# Mutating a nanobody against a scallop dynein heavy chain

The target is a sequence from axonemal dynein heavy chain 6 of Mizuhopecten yessoensis: MDKVKKSDLVELKALNAPPQDVKEILAATMTLLGKENARDYRTAKRELGSSTFLKTLSTFDVDSVSVEAAKKANEYIQGITVESVRKVSGASVSMFCWVQDVISQTEQIVIDFRAT

The starting binder is a 124-residue nanobody: QVQLQESGGGLVQAGGSLRLSCTVSGRTSDYYSFGWFRQAAGKGREFVAAMTGLFGRTYHTDSVKGRFTISKDSAKNTMYLQMNSLKPEDTAVYYCAHGRAALPGLSLETVDNWGQGTQVTVSS

A model of the two together, with the target as the first chain:
Amino acid sequence: MDKVKKSDLVELKALNAPPQDVKEILAATMTLLGKENARDYRTAKRELGSSTFLKTLSTFDVDSVSVEAAKKANEYIQGITVESVRKVSGASVSMFCWVQDVISQTEQIVIDFRAT
Amino acid sequence: QVQLQESGGGLVQAGGSLRLSCTVSGRTSDYYSFGWFRQAAGKGREFVAAMTGLFGRTYHTDSVKGRFTISKDSAKNTMYLQMNSLKPEDTAVYYCAHGRAALPGLSLETVDNWGQGTQVTVSS
Repeated sequence: MDKVKKSDLVELKALNAPPQDVKEILAATMTLLGKENARDYRTAKRELGSSTFLKTLSTFDVDSVSVEAAKKANEYIQGITVESVRKVSGASVSMFCWVQDVISQTEQIVIDFRAT
Repeated sequence: QVQLQESGGGLVQAGGSLRLSCTVSGRTSDYYSFGWFRQAAGKGREFVAAMTGLFGRTYHTDSVKGRFTISKDSAKNTMYLQMNSLKPEDTAVYYCAHGRAALPGLSLETVDNWGQGTQVTVSS
């Protein structure tokens, strides 16, 4: 999993009007973190400004993610690719990868649990 | 029991397009994936693309990324493989597959059900 770096957060926070794909990635991130009002960009702005945000992502417990939250986050990022994200925000690529990894792991955990 | 029937194969010139269809019948589960594998003459079956049942996430092997797209029409119980920019090396028998998801996508070892295959031939 590519790690989200401090420089990525600085660049993301500096965006005045983030592109729609970046907004969707942030909404997915907030959803996976269990934040209220995850689709409101102000929610993401507060979290990106938190001094503990990077630690929250790097120590994140995937087992804490509900199926519903992962499904919702996956819906937000439908149609978005690494290539499309890189064209609009290189800083968002690492966060997009983090979102994809969490969703994939959650899906596999649920599948493994119910397959046995 | 899940049954899979492929269609849409044929002969096409390099650079052309084909859309394969896989009609699904029988009981399936959200915890299973559908996918496409292919087998060229004298070679083993190799993974092409898959879509998970639970979240509908898609995976493609590197050699087809950007050219092939897996999709589904739930109303018709049909999975598709849209194949664009075809190359002679894409020539193979294409099989629809159903099995448990395995990151990334679907693996030969987890496939429970196969279709009978449809031939795709790409001439130069």

The site is a helical surface spanning target Val67 to Ile77 and Gln100 to Ala115, which the binder meets with all three CDR loops. Numbering is sequential along each chain, not an antibody scheme. All structures and outcomes here are computed predictions, untested by experiment.

Each candidate is made from the template, meaning the best design so far, and compared with it. Mutations are always in the binder.

## 1. Arg57Asn

Binder Arg57, in CDR2, hydrogen-bonds to target Asn74 and Ser104 and lies against Asn74 and Ile103. The predicted effect of Arg57Asn on binding is a large reduction.

No reliable binding pose emerges. Asparagine is probably too short to bridge the two helical segments.

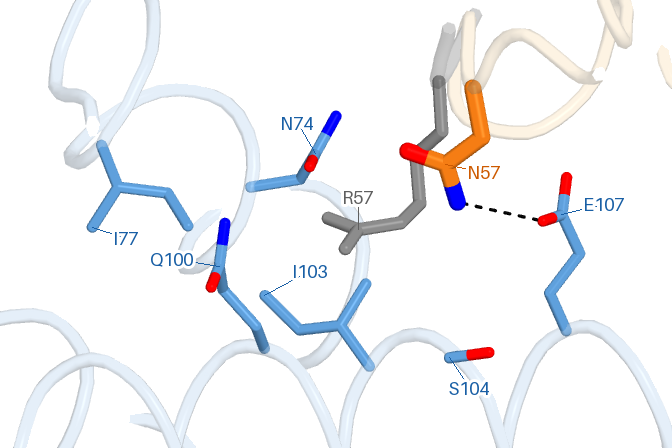
Arg57Asn beside target Asn74, Ile103 and Ser104, with the old side chain gray, the new one orange and target residues blue. These views use one predicted model apiece and draw its polar contacts as dashes; the text counts only contacts that most of the models share.

## 2. Tyr59Trp

Binder Tyr59, also in CDR2, hydrogen-bonds to target Ser104. The Tyr59Trp variant's modelled hold on the target is far looser than the template's.

Its placement is uncertain. The bulkier indole may fit poorly here, but there are no dependable contacts to confirm that.

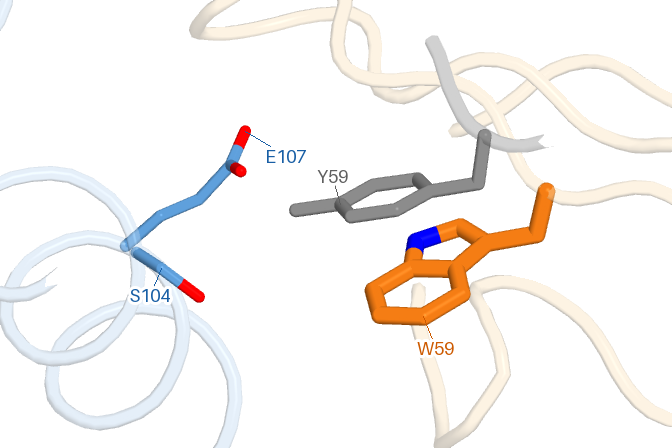
Tyr59Trp near target Ser104 and Glu107.

## 3. Tyr59Pro

Proline removes that same hydroxyl and its bond to target Ser104. Modelling suggests that the binder retains its affinity, and the template stays unchanged.

Pro59 makes no steady contact. Binder Arg57 loses both hydrogen bonds but gains packing on target Ser104 and Glu107, while binder Phe55 picks up target Thr106. This repacking may compensate, so the Tyr59 bond looks dispensable in this setting.

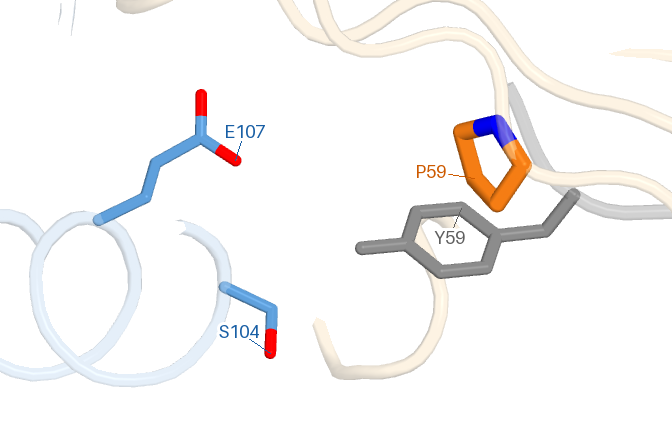
Tyr59Pro with target Ser104 and Glu107.

## 4. Arg57Phe

An aromatic ring replaces the arginine linking target Asn74, Ile103 and Ser104. With Arg57Phe, the predicted association deteriorates sharply.

The model cannot settle on a pose. Phenylalanine offers packing surface but no charge or side-chain hydrogen bonding, which probably suits this partly polar patch badly.

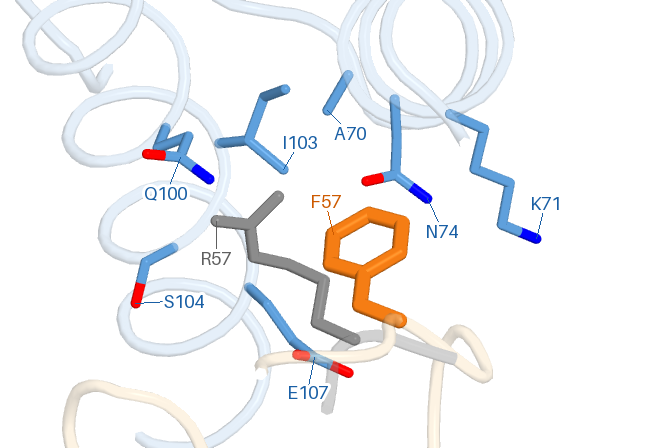
Arg57Phe among target Asn74, Gln100, Ile103 and Ser104.

## 5. Phe55Tyr

Binder Phe55, in CDR2, nestles against target Val67, Ala70, Lys71, Ile103 and Glu107, and its backbone hydrogen-bonds to Asn74 and Glu107. Engineered into the template, Phe55Tyr greatly loosens predicted binding.

No trustworthy complex results. The only addition is a hydroxyl, which might be costly to bury near Val67 and Ala70.

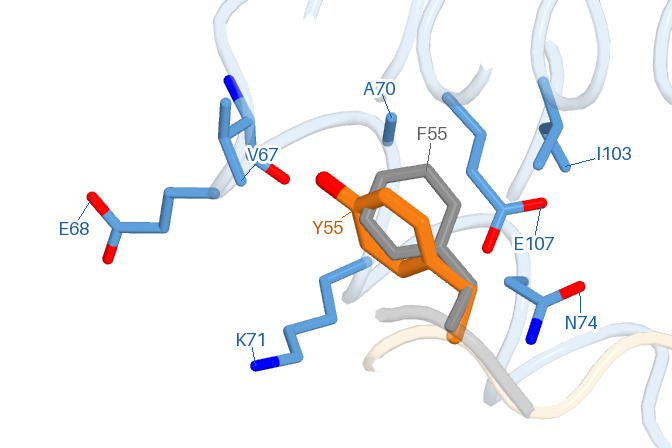
Phe55Tyr laid onto the template's pose, near target Val67, Ala70, Lys71 and Ile103.

## 6. Ser33Ala and Phe55Leu

Binder Ser33, in CDR1, has no steady target contact, while Phe55 fills the patch just described. With both mutations, computed binding comes out about equal to the template's, and neither is kept.

Ala33 makes no lasting contact either. Leu55 keeps both backbone bonds and touches target Lys71 and Glu107, but loses Val67, Ala70 and Ile103. Binder Arg100 gains target Ala115. A smaller hydrophobe seems tolerable at 55, at least alongside Ala33.

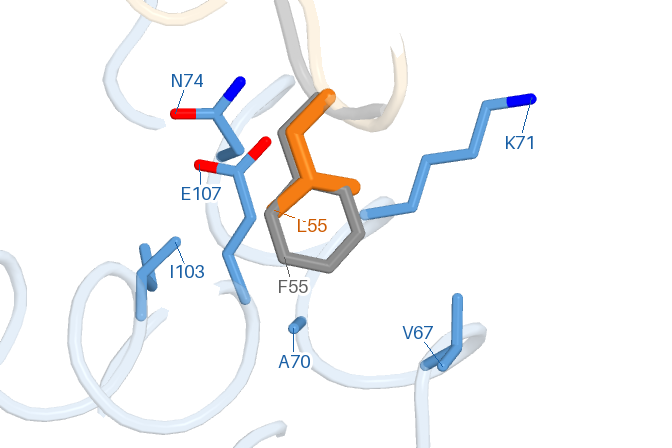
Phe55Leu with target Val67, Ala70, Lys71, Ile103 and Glu107.

## 7. Thr52Asn

Binder Thr52, in CDR2, both hydrogen-bonds to and rests on target Glu107. The predicted effect of Thr52Asn is a steep reduction in binding.

The variant has no convincing pose. Asparagine can also donate a hydrogen bond, so threonine's shape and shorter reach are probably what matter.

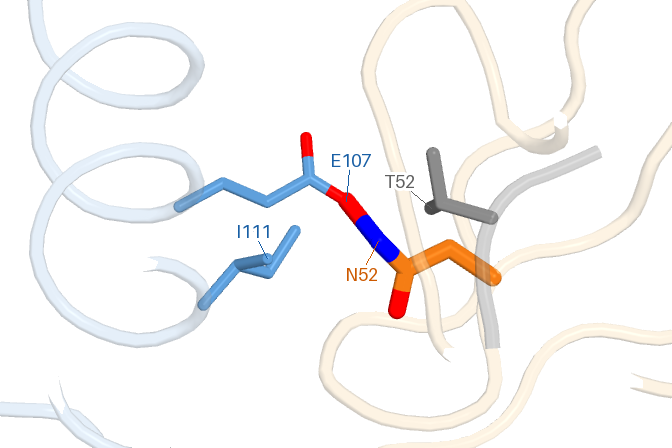
Thr52Asn near target Glu107 and Ile111.

## 8. Tyr31Asp and Arg57Tyr

Binder Tyr31, in CDR1, contacts target Ile111 and Arg114, hydrogen-bonding to the latter, while Arg57 bonds to target Asn74 and Ser104. The double mutant's modelled hold is much looser.

Its position on the target is unresolved. Losing Arg57 could be enough, given candidates 1 and 4, but Asp31's share cannot be separated.

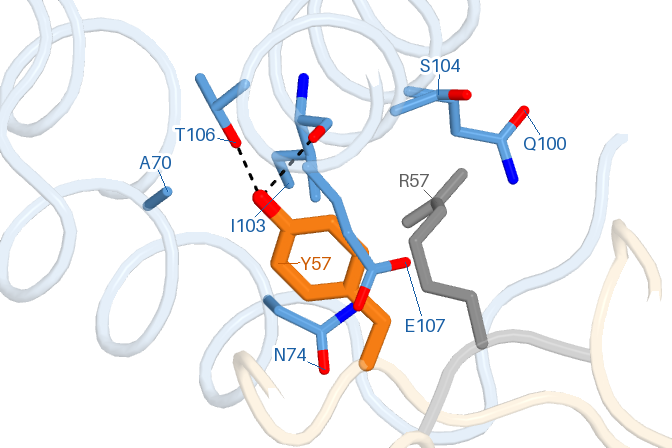
Arg57Tyr with target Asn74, Gln100, Ile103 and Ser104.

## 9. Tyr59Thr

Threonine keeps a hydroxyl where tyrosine bonds to target Ser104, on a much shorter side chain. Modelling suggests a major loss of affinity.

No dependable pose is found. Short reach alone cannot explain this, since proline is tolerated without any such bond. The contacts leave the difference unexplained.

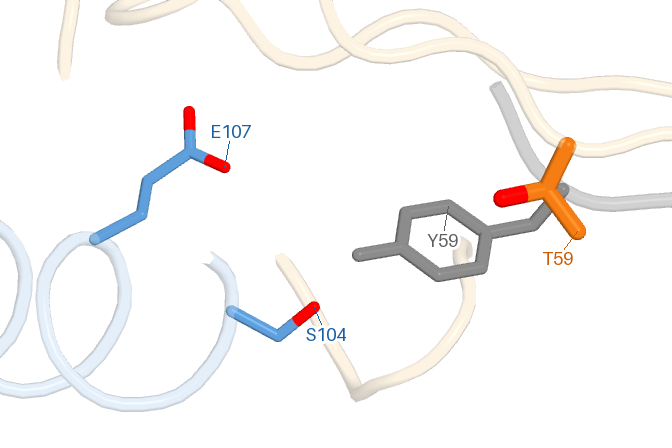
Tyr59Thr beside target Ser104 and Glu107.

## 10. Thr52Glu and Leu103Pro

Binder Thr52 bonds to target Glu107, and binder Leu103, in CDR3, leans on target Gln108. With this pair, the predicted association deteriorates badly.

The model gives no clear docking. Glu52 would put a negative charge beside Glu107, and Pro103 could distort CDR3. Either might be responsible.

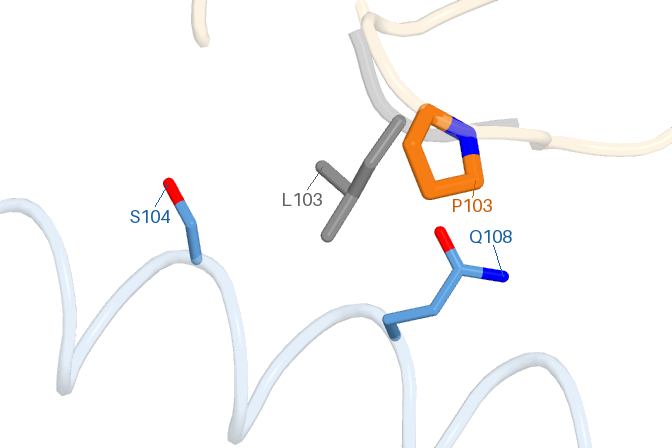
Leu103Pro laid onto the template's pose, near target Ser104 and Gln108.

## 11. Leu54Ile and Phe55Tyr

Binder Leu54 sits against target Glu107 and Val110, next to Phe55 and its patch around target Ala70. Together, these mutations greatly loosen predicted binding.

The pose is again unreliable. Phe55Tyr does this by itself, so we learn little about Ile54.

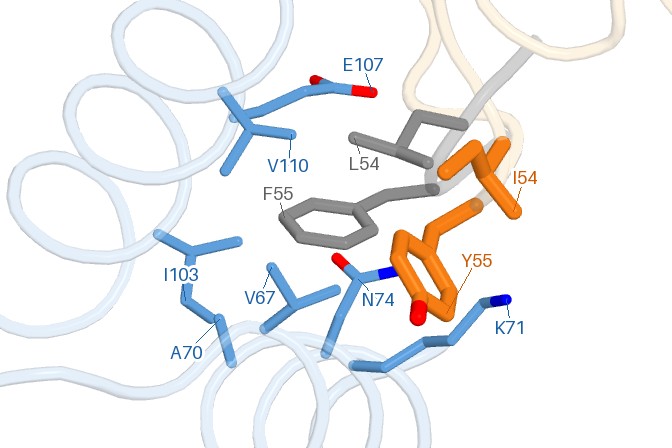
Leu54Ile and Phe55Tyr laid onto the template's pose, with target Ala70, Lys71, Glu107 and Val110.

## 12. Leu103Ile

This moves the branch point of the binder side chain resting on target Gln108. With Leu103Ile, computed binding comes out weaker than for the template.

Ile103 only grazes Gln108. Binder Tyr31 gains target Val110 and binder Arg100 gains target Ala115, apparently without making up the loss. Leucine, branching farther from the backbone, probably reaches Gln108 better.

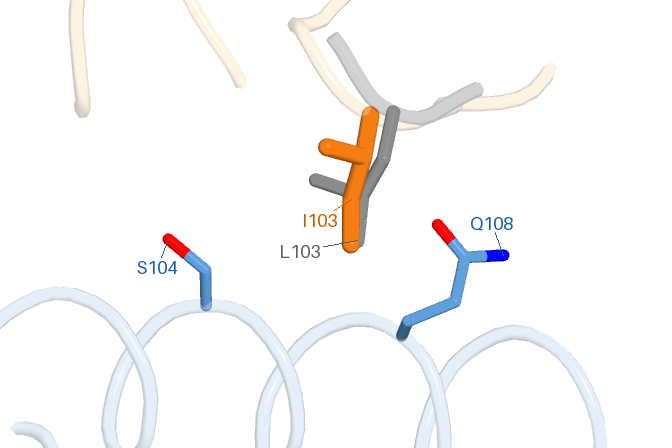
Leu103Ile against target Ser104 and Gln108.

## 13. Phe55Trp

Tryptophan enlarges the ring that touches target Val67, Ala70, Lys71, Ile103 and Glu107. The predicted effect on binding is an improvement, and this candidate becomes the template.

Trp55 gives up Val67 but adds target Thr106 and Val110, keeping the other contacts and both backbone bonds. Binder Arg57 also gains packing on Glu107. The broad, mostly nonpolar indole probably covers more of the patch. It also suggests that tyrosine's problem is its hydroxyl rather than bulk.

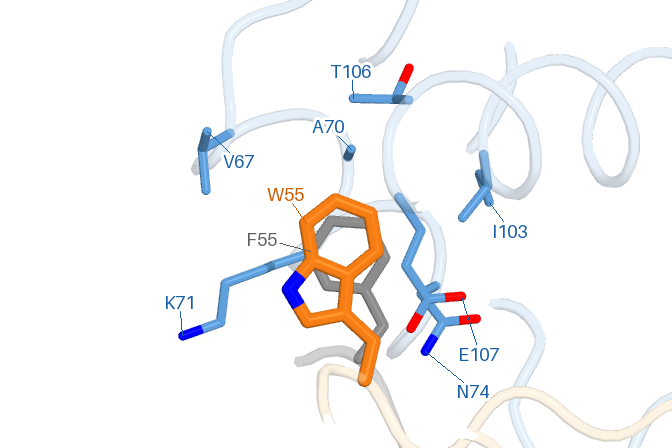
Phe55Trp among target Ala70, Lys71, Ile103, Thr106 and Glu107.

## 14. Ala101Glu

In the Trp55 template, binder Ala101 in CDR3 only brushes target Gln108 and Ile111. The Ala101Glu variant's modelled hold is far looser.

Glu101 contacts Ile111 but brings its carboxylate close to target Glu107, so repulsion is the likely cause. Binder Arg57 also loses its packing on Glu107, and binder Leu103 loses a contact with target Ser104 that this template has.

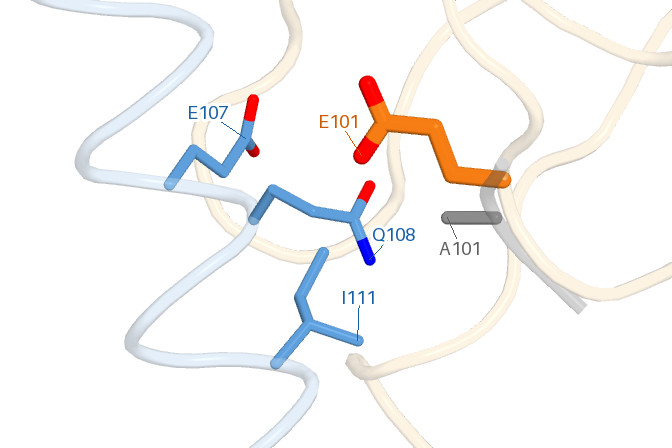
Ala101Glu near target Glu107, Gln108 and Ile111.

## 15. Ala101Phe

Here a ring replaces the methyl group skimming target Gln108 and Ile111. Modelling suggests that the binder gains affinity, and Phe101 joins Trp55 in the template.

Phe101 presses on Ile111 and makes a backbone hydrogen bond to Gln108, while binder Arg57 gains packing on target Asn74. The ring probably covers hydrophobic surface that alanine leaves open, without glutamate's charge penalty.

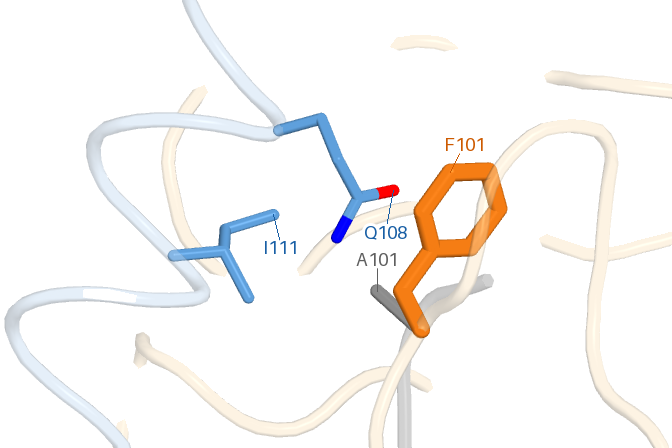
Ala101Phe beside target Gln108 and Ile111.

## 16. Tyr31Glu and Gly53Leu

In this template, binder Tyr31 rests on target Arg114, and Gly53 in CDR2 has no steady contact. With both mutations, the predicted association improves, and both are carried forward.

Glu31 has only slight contact with target Ile111 and Arg114, and Leu53 makes no steady contact. The new interaction is a salt bridge from neighbouring binder Asp30 to Arg114. Removing tyrosine may let Asp30 approach, or Leu53 may influence loop shape, but neither mutation is tested alone.

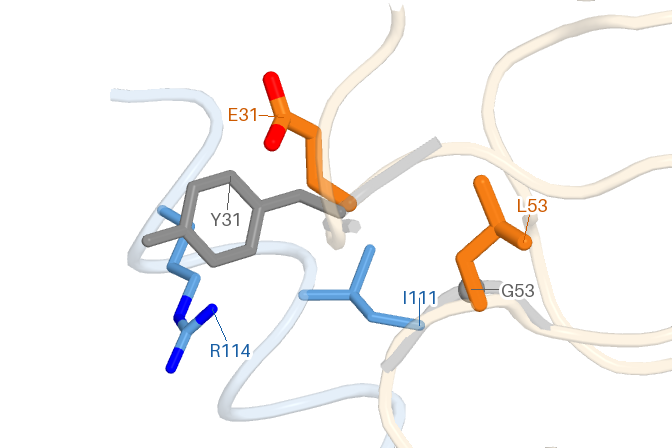
Tyr31Glu and Gly53Leu with target Ile111 and Arg114.

## 17. Phe101Tyr

This adds a hydroxyl to the ring on target Ile111, in a residue whose backbone bonds to Gln108. Engineered into the template, Phe101Tyr greatly loosens predicted binding, so Phe101 stays.

Tyr101 touches both target residues, but the backbone bond disappears. Accommodating the hydroxyl may shift the loop, though the contacts only partly explain so large a drop.

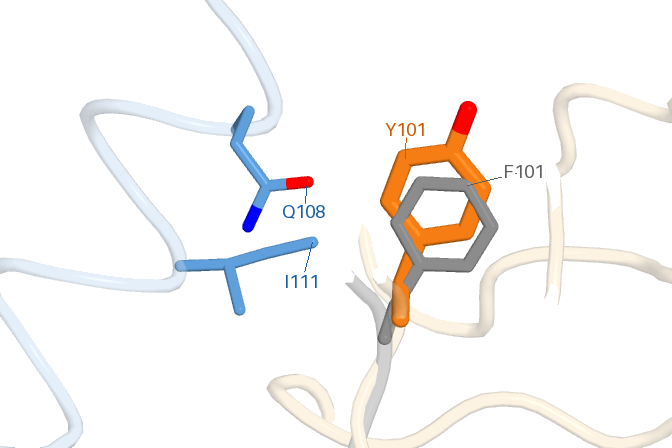
Phe101Tyr with target Gln108 and Ile111.

## The final design and what the target wants

The best design is candidate 16, carrying Tyr31Glu, Gly53Leu, Phe55Trp and Ala101Phe: QVQLQESGGGLVQAGGSLRLSCTVSGRTSDEYSFGWFRQAAGKGREFVAAMTLLWGRTYHTDSVKGRFTISKDSAKNTMYLQMNSLKPEDTAVYYCAHGRFALPGLSLETVDNWGQGTQVTVSS

Its predicted binding is far better than the starting design's, and its interface is modelled with confidence.

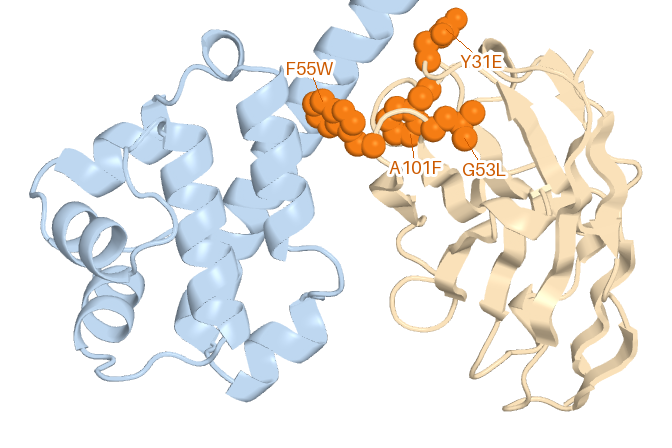
The whole final complex, with the target pale blue, the binder pale orange and side chains that differ from the start as orange spheres.

The predictions favor a CDR2 wrapped around target Glu107. Binder Thr52 supplies a compact hydrogen-bond donor, and Leu54 covers target Glu107, Val110 and Ile111. Position 55 does best with tryptophan, spanning both helical segments while its backbone bonds to target Asn74 and Glu107. Position 57 appears to need arginine's reach and donors, which serve target Asn74, Ser104 and the Gln100 backbone. Tyrosine at 59 bonds to Ser104, although proline is tolerated in the starting design.

In CDR3, the predictions favor nonpolar side chains of the right shape: phenylalanine at 101 on target Ile111, and leucine at 103 against target Ser104, Gln105 and Gln108. Both backbones bond to Gln108. In CDR1, acidic Asp30 pairs with target Arg114.

They argue against negative charge near target Glu107, tyrosine at 55 or 101, replacing Arg57, and tryptophan or threonine at 59. Even modest swaps such as Thr52Asn and Leu103Ile cost predicted binding, so exact shape seems to matter as much as chemical class.